Minibinder design against a Mycobacterium grossiae ATPase domain protein

The target is the histidine kinase/HSP90-like ATPase domain-containing protein of Mycobacterium grossiae.

Target sequence, possibly a single domain: MTVEYVNSSEGAGHLRQRGRADPVTVARFRSTLGEWLDATLSLSAERRADILLATDEALSNCADHAYRNRSEAGPMYLEVSLDRQESTVTVVVSDEGTWLEQAPPTSEGLRGRGTRLIRALADDVVIDATADGTTVRMQFLGCEVQETRRGRRRREA

Starting binder: SEEDRNIKELVRRFLKKFGKFKERVKEKLKNGDVEEVVEIKKDVEEMMEELLEEGGKQAKNEEQREVYKDVIKFIVRELKEIVAKFLEKRQ

Computed backbone of the complex, before any changes:
Amino acid sequence: MTVEYVNSSEGAGHLRQRGRADPVTVARFRSTLGEWLDATLSLSAERRADILLATDEALSNCADHAYRNRSEAGPMYLEVSLDRQESTVTVVVSDEGTWLEQAPPTSEGLRGRGTRLIRALADDVVIDATADGTTVRMQFLGCEVQETRRGRRRREA
Amino acid sequence: SEEDRNIKELVRRFLKKFGKFKERVKEKLKNGDVEEVVEIKKDVEEMMEELLEEGGKQAKNEEQREVYKDVIKFIVRELKEIVAKFLEKRQ
Repeated sequence: MTVEYVNSSEGAGHLRQRGRADPVTVARFRSTLGEWLDATLSLSAERRADILLATDEALSNCADHAYRNRSEAGPMYLEVSLDRQESTVTVVVSDEGTWLEQAPPTSEGLRGRGTRLIRALADDVVIDATADGTTVRMQFLGCEVQETRRGRRRREA
Repeated sequence: SEEDRNIKELVRRFLKKFGKFKERVKEKLKNGDVEEVVEIKKDVEEMMEELLEEGGKQAKNEEQREVYKDVIKFIVRELKEIVAKFLEKRQ
């Protein structure tokens, strides 16, 4: 029905998405990110999977945990930017909830679960968590820009 | 960290197998009717059982086991989305 996405996806090196922190929106953000990566960058299958899986994990933390102590899910945001000079993609996932601060600090709990996979796949990770929200900033090196102007390369799934 | 590097290698092997399987599923959906969806679901279940069994054998500790489960959940979501999009577009 109604979708609150802000998408500046001309393949110009930036992507912004906003939506409700729920599983359907996670799937849409992931799909749009995959299309943006394909249109903007010449990635190995491995690097593409690294970005998508790490981002899916960060978005899932928003959808599954950020608002679990509330009756309604709040917003989550995905911002992707490309630094062409450094061949670096930065992915920022944020919410206005409290998922990280509320996780129990146990050796087998959620302590390293959602962030361990992110930290294993991204080349750099910065997590800033407060009572007002959580921001996960991931950087991926070695992301070469596509030489062609073919933003029309369709993914015929 | 060294543990993060090991997890990355495990994840990469799974995602590579999934990539090949995903392309086969897309090809079958493109060339087949809705009735092949049932056979694709069976193929997906068999692949998932293989991945779970392999993950159980490859995991050296509880943390690695949880990573495998997370990767498998991601794969299941991806496959479900592929099938769902096909069914919607066929209409």

All structures and outcomes here are computed predictions, unverified by experiment.

Round 1 tries K8H+R12K+E63W+E78Q. Binder K8 and R12 lie near target R47, R12 forms salt bridges with target E46 and D50, and binder E63 and E78 pair with target R116 and R30, respectively. Carrying these mutations, the design is predicted to bind more weakly than the starting binder, which remains the incumbent. The variant has no reliable modelled placement. Disturbed salt bridges may be responsible, but no mutation can be singled out.

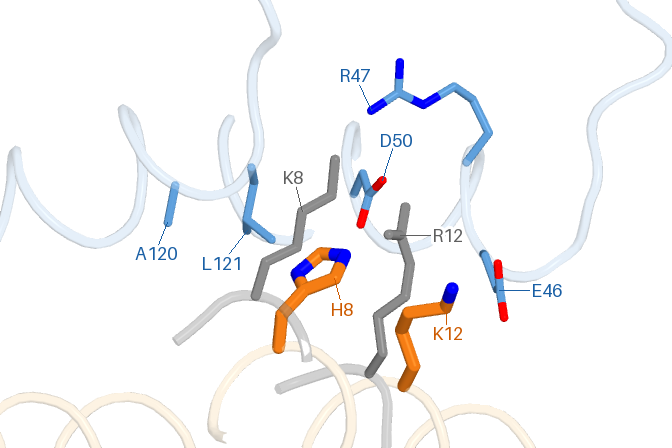
R12K and K8H overlaid on the earlier pose, with old side chains gray, new ones orange and target residues, including E46, R47 and D50, blue. In every panel, a dashed line is a polar contact in that particular model; the text follows the consensus of the predictions, so the two can differ.

Round 2 tries K8I+D70M+E78R. Binder K8 and D70 sit near like charges, target R47 and E57, while binder E78 pairs with target R30. In this variant, predicted recognition of the target is poorer, and its contacts are uncertain. Reversing the charge opposite R30 may outweigh any relief from repulsion elsewhere.

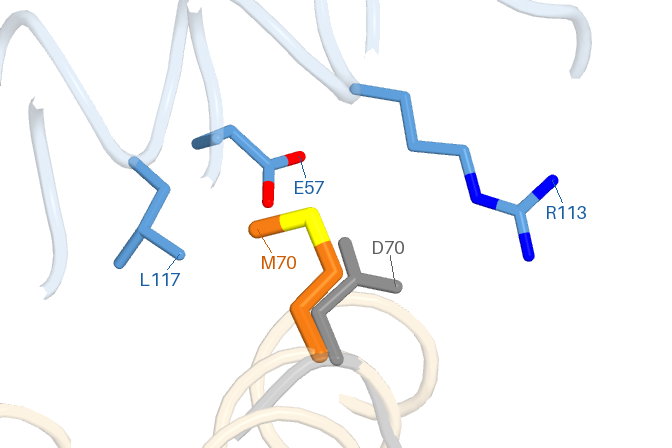
D70M overlaid on the earlier pose, with target E57, R113 and L117.

Round 3 tries L15R, replacing a leucine in the binder's first helix that rests against target L53. The variant is expected to engage the target less strongly than the incumbent. Where the arginine goes is unclear; in this background, it perhaps fails to repay the loss of a hydrophobic contact.

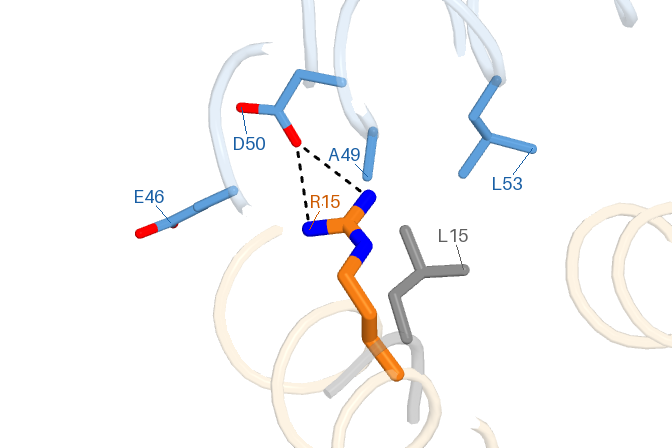
L15R with target E46, A49, D50 and L53.

Round 4 looks at K26L+E78K. Binder K26 has no lasting contact with the target, whereas E78, in the third helix, pairs with target R30. Predicted call: reduces binding. No dependable pose emerges. A lysine facing an arginine is a plausible cause, though K26L is not tested separately.

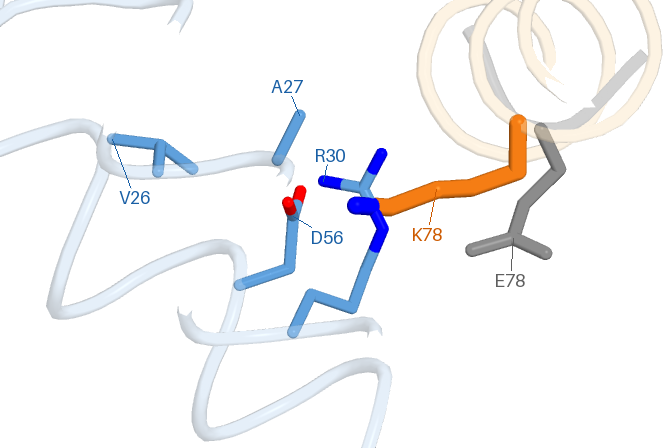
E78K overlaid on the earlier pose, with target V26, A27, R30 and D56.

Round 5 tries D4E+K85E, at opposite ends of the interface. Binder D4 grazes target A120, and binder K85 hydrogen-bonds to target S31. With this pair, the design is modelled as a weaker binder than the incumbent. Its contacts cannot be assigned, but glutamate cannot donate lysine's hydrogen bond and might be repelled by target E35.

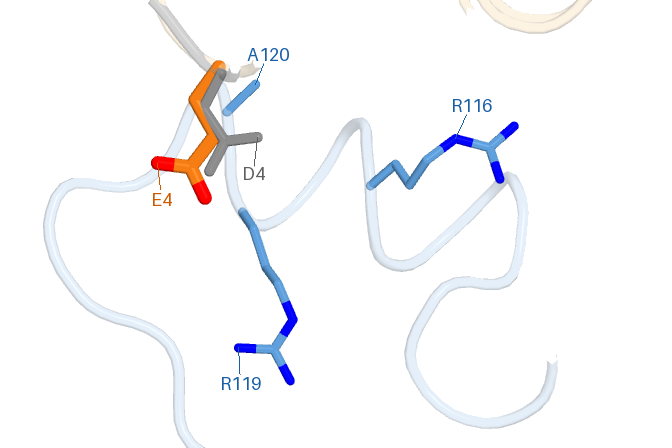
D4E with target R116, R119 and A120.

Round 6 tries D4N+R12Q+K73V+F74S. In the binder, D4 brushes target A120, R12 pairs with target E46 and D50, K73 has no regular partner, and F74 nestles against target R30, L53 and D56. Predicted recognition is poorer, and the model does not settle on a binding position. Removing both an aromatic ring and a paired charge likely takes away too much of the interface.

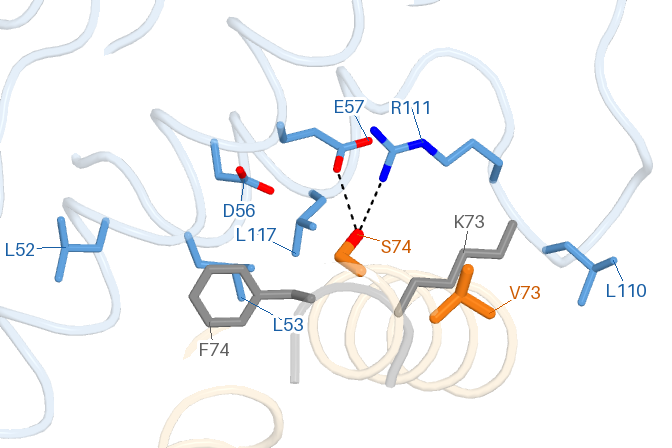
F74S and K73V with target residues including L52, L53, D56 and E57.

Round 7 tries V11S+K73M. Binder V11 lies against target L117, while binder K73 makes no consistent contact. The variant is predicted to engage the target about as strongly as the incumbent, and is not kept. S11 only skims L117 and M73 finds no partner, but binder V67 and V71 now meet target L117 and L53, which may compensate.

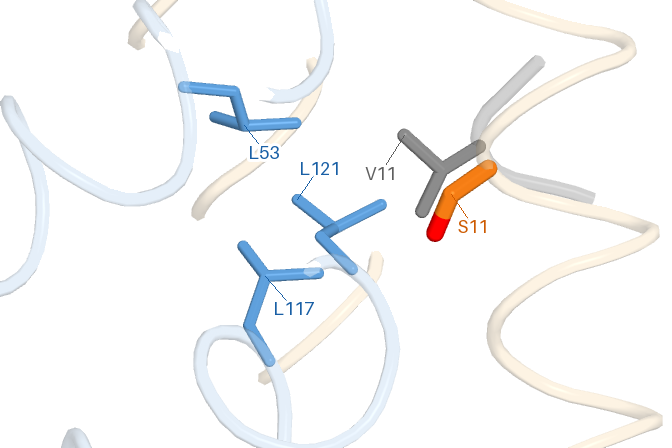
V11S with target L53, L117 and L121.

Round 8 looks at R77G. This arginine, in the binder's third helix, forms a salt bridge with target D56 but also lies close to target R30. Predicted call: enhances binding, so the variant becomes the incumbent. G77 contacts R30 only lightly. Removing a bulky positive group beside R30 seems to be worth both the lost salt bridge and glycine's usual cost to a helix.

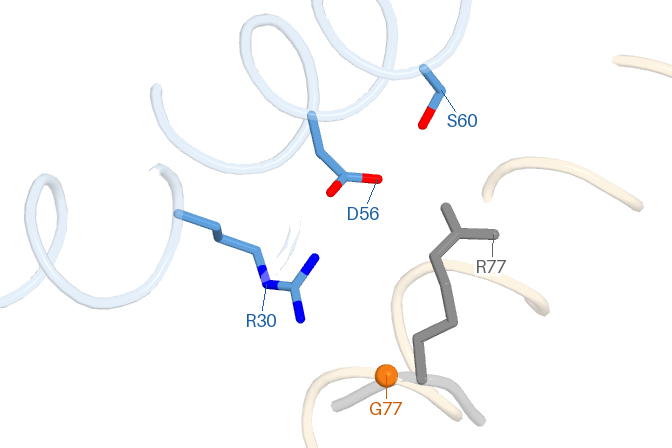
R77G with target R30, D56 and S60.

Round 9 tries D4N+V11A+F74M+K85H. Binder F74 sits against target R30, L52, L53 and D56. The others make glancing contacts: D4 with target R116 and A120, V11 with target L53, L117 and L121, and K85 with target S31 and E35. Predicted recognition is far poorer, with no trustworthy pose. As in round 6, losing the ring is a reasonable suspect, although both variants also carry D4N and other mutations.

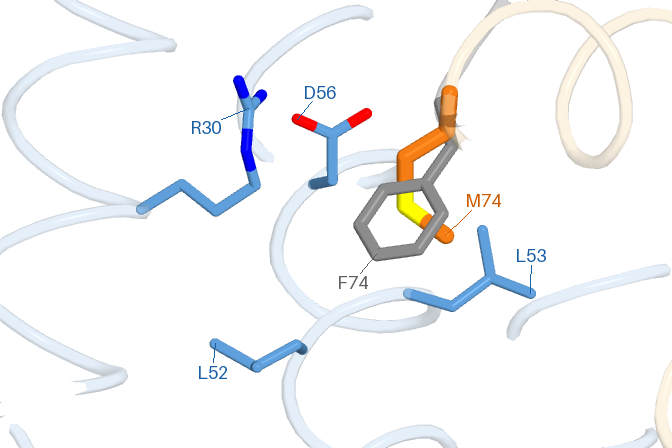
F74M overlaid on the earlier pose, with target R30, L52, L53 and D56.

Round 10 tries E78Y alone, at the binder glutamate that pairs with target R30. The variant is expected to engage the target far less strongly than the incumbent. The tyrosine's contacts are unresolved, but the result suggests that a large neutral ring cannot stand in for an acid here.

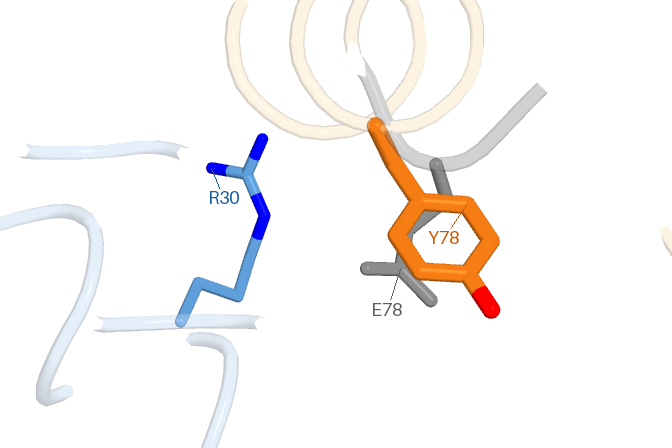
E78Y with target R30.

Round 11 looks at E63I+D70S+E81D, all in the third helix. Binder E63 pairs with target R116, D70 presses against the like-charged target E57, and E81 hydrogen-bonds to target S31. Predicted call: enhances binding, and all three are carried forward. I63 has no steady partner, and S70 lightly meets target L53, E57 and L117. Target R30 gains a salt bridge with D81 and a hydrogen bond with the backbone of binder G77, while binder R12 no longer sits close to target R47. Less repulsion and a better hold on R30 probably contribute, in unknown shares.

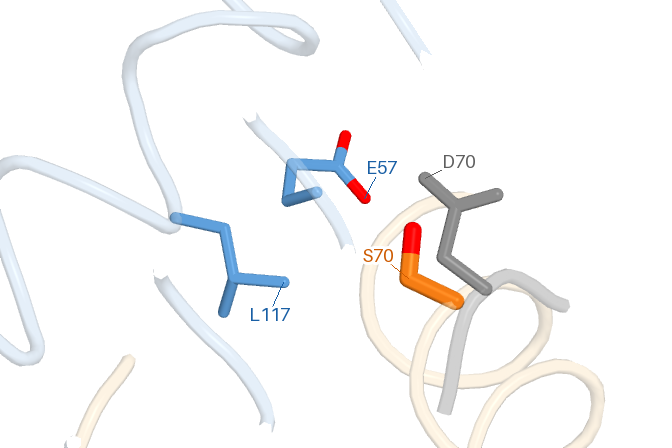
D70S with target E57 and L117.

Round 12 tries L15R+K73R. In the incumbent, binder L15 only grazes target A49, while K73 hydrogen-bonds to target S60 and pairs with target D64. Carrying both mutations, the design is predicted to be a stronger binder and becomes the incumbent. R15 lies against A49 and takes over the salt bridge to target D50 from binder R12. R73 retains only the D64 pairing, binder I7 gains contact with target L117, and binder K22 is no longer near target R48. The contrast with round 3 may arise because L15 no longer has a contact with target L53 to lose, though K73R could also matter.

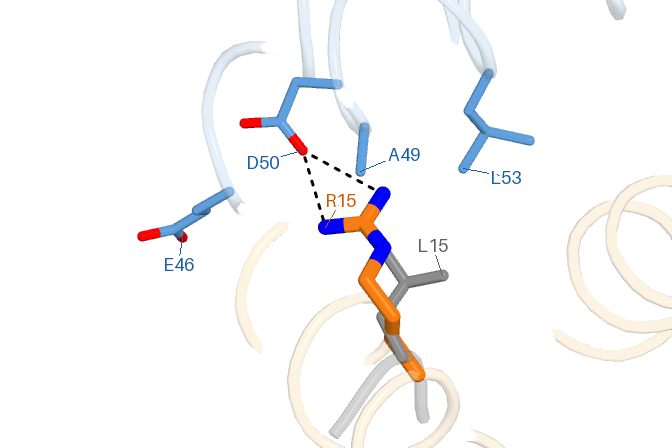
L15R with target E46, A49, D50 and L53.

Round 13 tries I63N+E66K+R73F. Binder I63 now rests on target R116, E66 pairs with that arginine and hydrogen-bonds to the backbone of target G114, and R73 pairs with target D64. Predicted recognition is far poorer, and the variant cannot be placed with confidence. The likely cost is giving up those salt bridges while putting a positive charge beside R116.

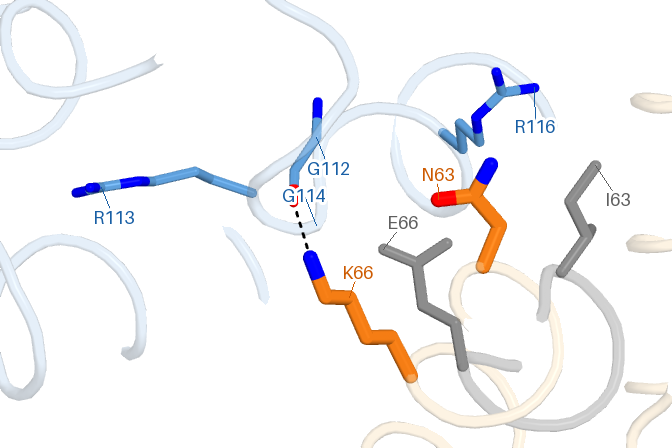
E66K and I63N with target G112, R113, G114 and R116.

Round 14 tries D4E+F21R+I75V+I82A. Binder D4 sits against target A120; the other three have no sustained target contact. The variant is predicted to engage the target more strongly than the incumbent, and replaces it. The longer E4 reaches target R119 as well as A120, while R21, V75 and A82 remain without partners. That reach may help, but D4E was also in the unsuccessful round 5 variant, and indirect effects of the other mutations cannot be excluded.

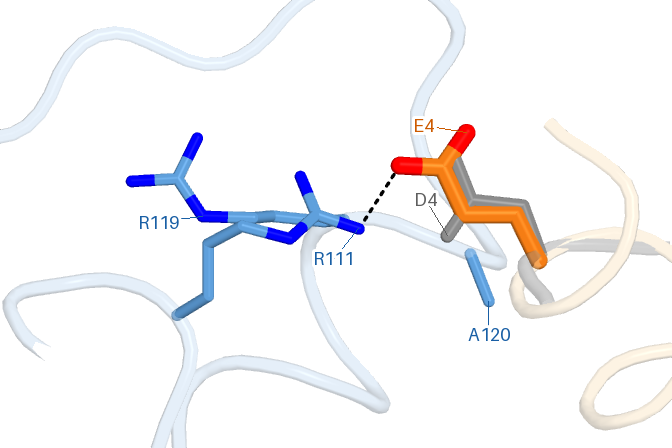
D4E with target R111, R119 and A120.

Round 15 looks at K8L+R73K. Binder K8, still near target R47, now pairs with target D50, and binder R73 just brushes target S60. Predicted call: reduces binding. L8 makes only faint contact with target A120 and L121. K73 bonds to target S60 and D64, and binder R12 regains its bridge to D50. These gains apparently do not make up for losing K8, though the two mutations are not separated.

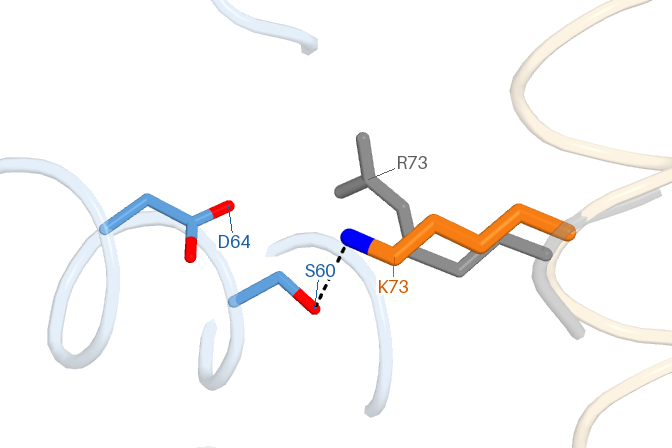
R73K with target S60 and D64.

Round 16 tries E78R alone, at a binder glutamate that now only skims target R30. Carrying E78R, the design is predicted to be a far weaker binder than the incumbent. R78 lies against R30 and near target R48. Since there is no salt bridge to lose here, the likely problem is exchanging a negative charge for a positive one between target arginines.

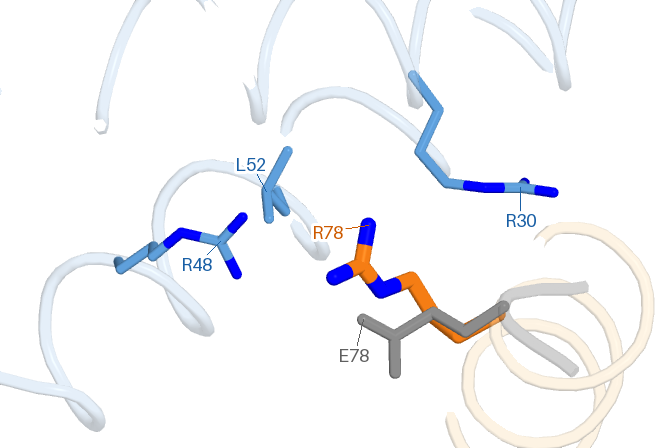
E78R with target R30, R48 and L52.

The best design is the round 14 variant, predicted to bind far better than the start, with a confidently modelled interface. It carries D4E+L15R+F21R+E63I+D70S+K73R+I75V+R77G+E81D+I82A.

Final binder: SEEERNIKELVRRFRKKFGKRKERVKEKLKNGDVEEVVEIKKDVEEMMEELLEEGGKQAKNEIQREVYKSVIRFVVGELKDAVAKFLEKRQ

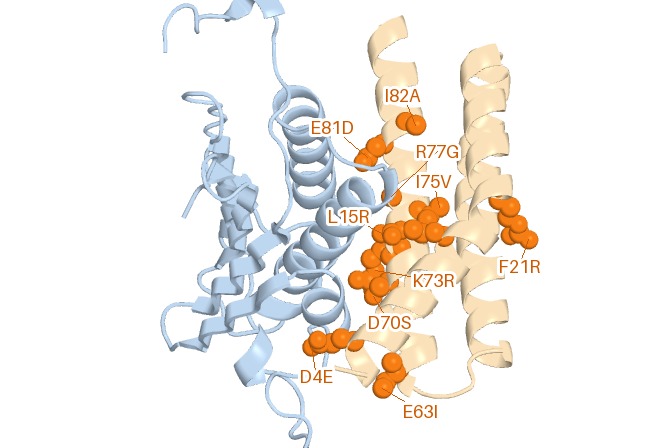
The final complex, with the target pale blue, the binder pale orange and side chains that differ from the start as orange spheres.

The predictions favor a hydrophobic center bordered by matched charges. Binder F74 covers target L52 and L53, V11 meets target L53 and L121, and I7 meets target R116, L117 and A120. The ring at position 74 looks worth keeping, although it is never changed alone. Position 11 seems more forgiving, tolerating serine in one variant.

Around target R30, the predictions favor acids at binder positions 78 and 81 and glycine over arginine at 77. Positions 77 and 78 have the clearest evidence, from single mutations. The acidic target pair E46 and D50 suits basic residues at binder positions 8, 12 and 15, with the value of R15 depending on its background. Target R116 is held by binder E3 and E66, with I63 alongside, and binder E4 reaches target R119 and A120. The small, neutral binder S70 hydrogen-bonds to target E57, and binder K85 links to target S31 and E35.

The predictions argue against positive charge beside target R30 and probably R116, against a bulky neutral residue at binder position 78, and, less certainly, against an acid facing target E57 or removing the basic residues that face target E46 and D50.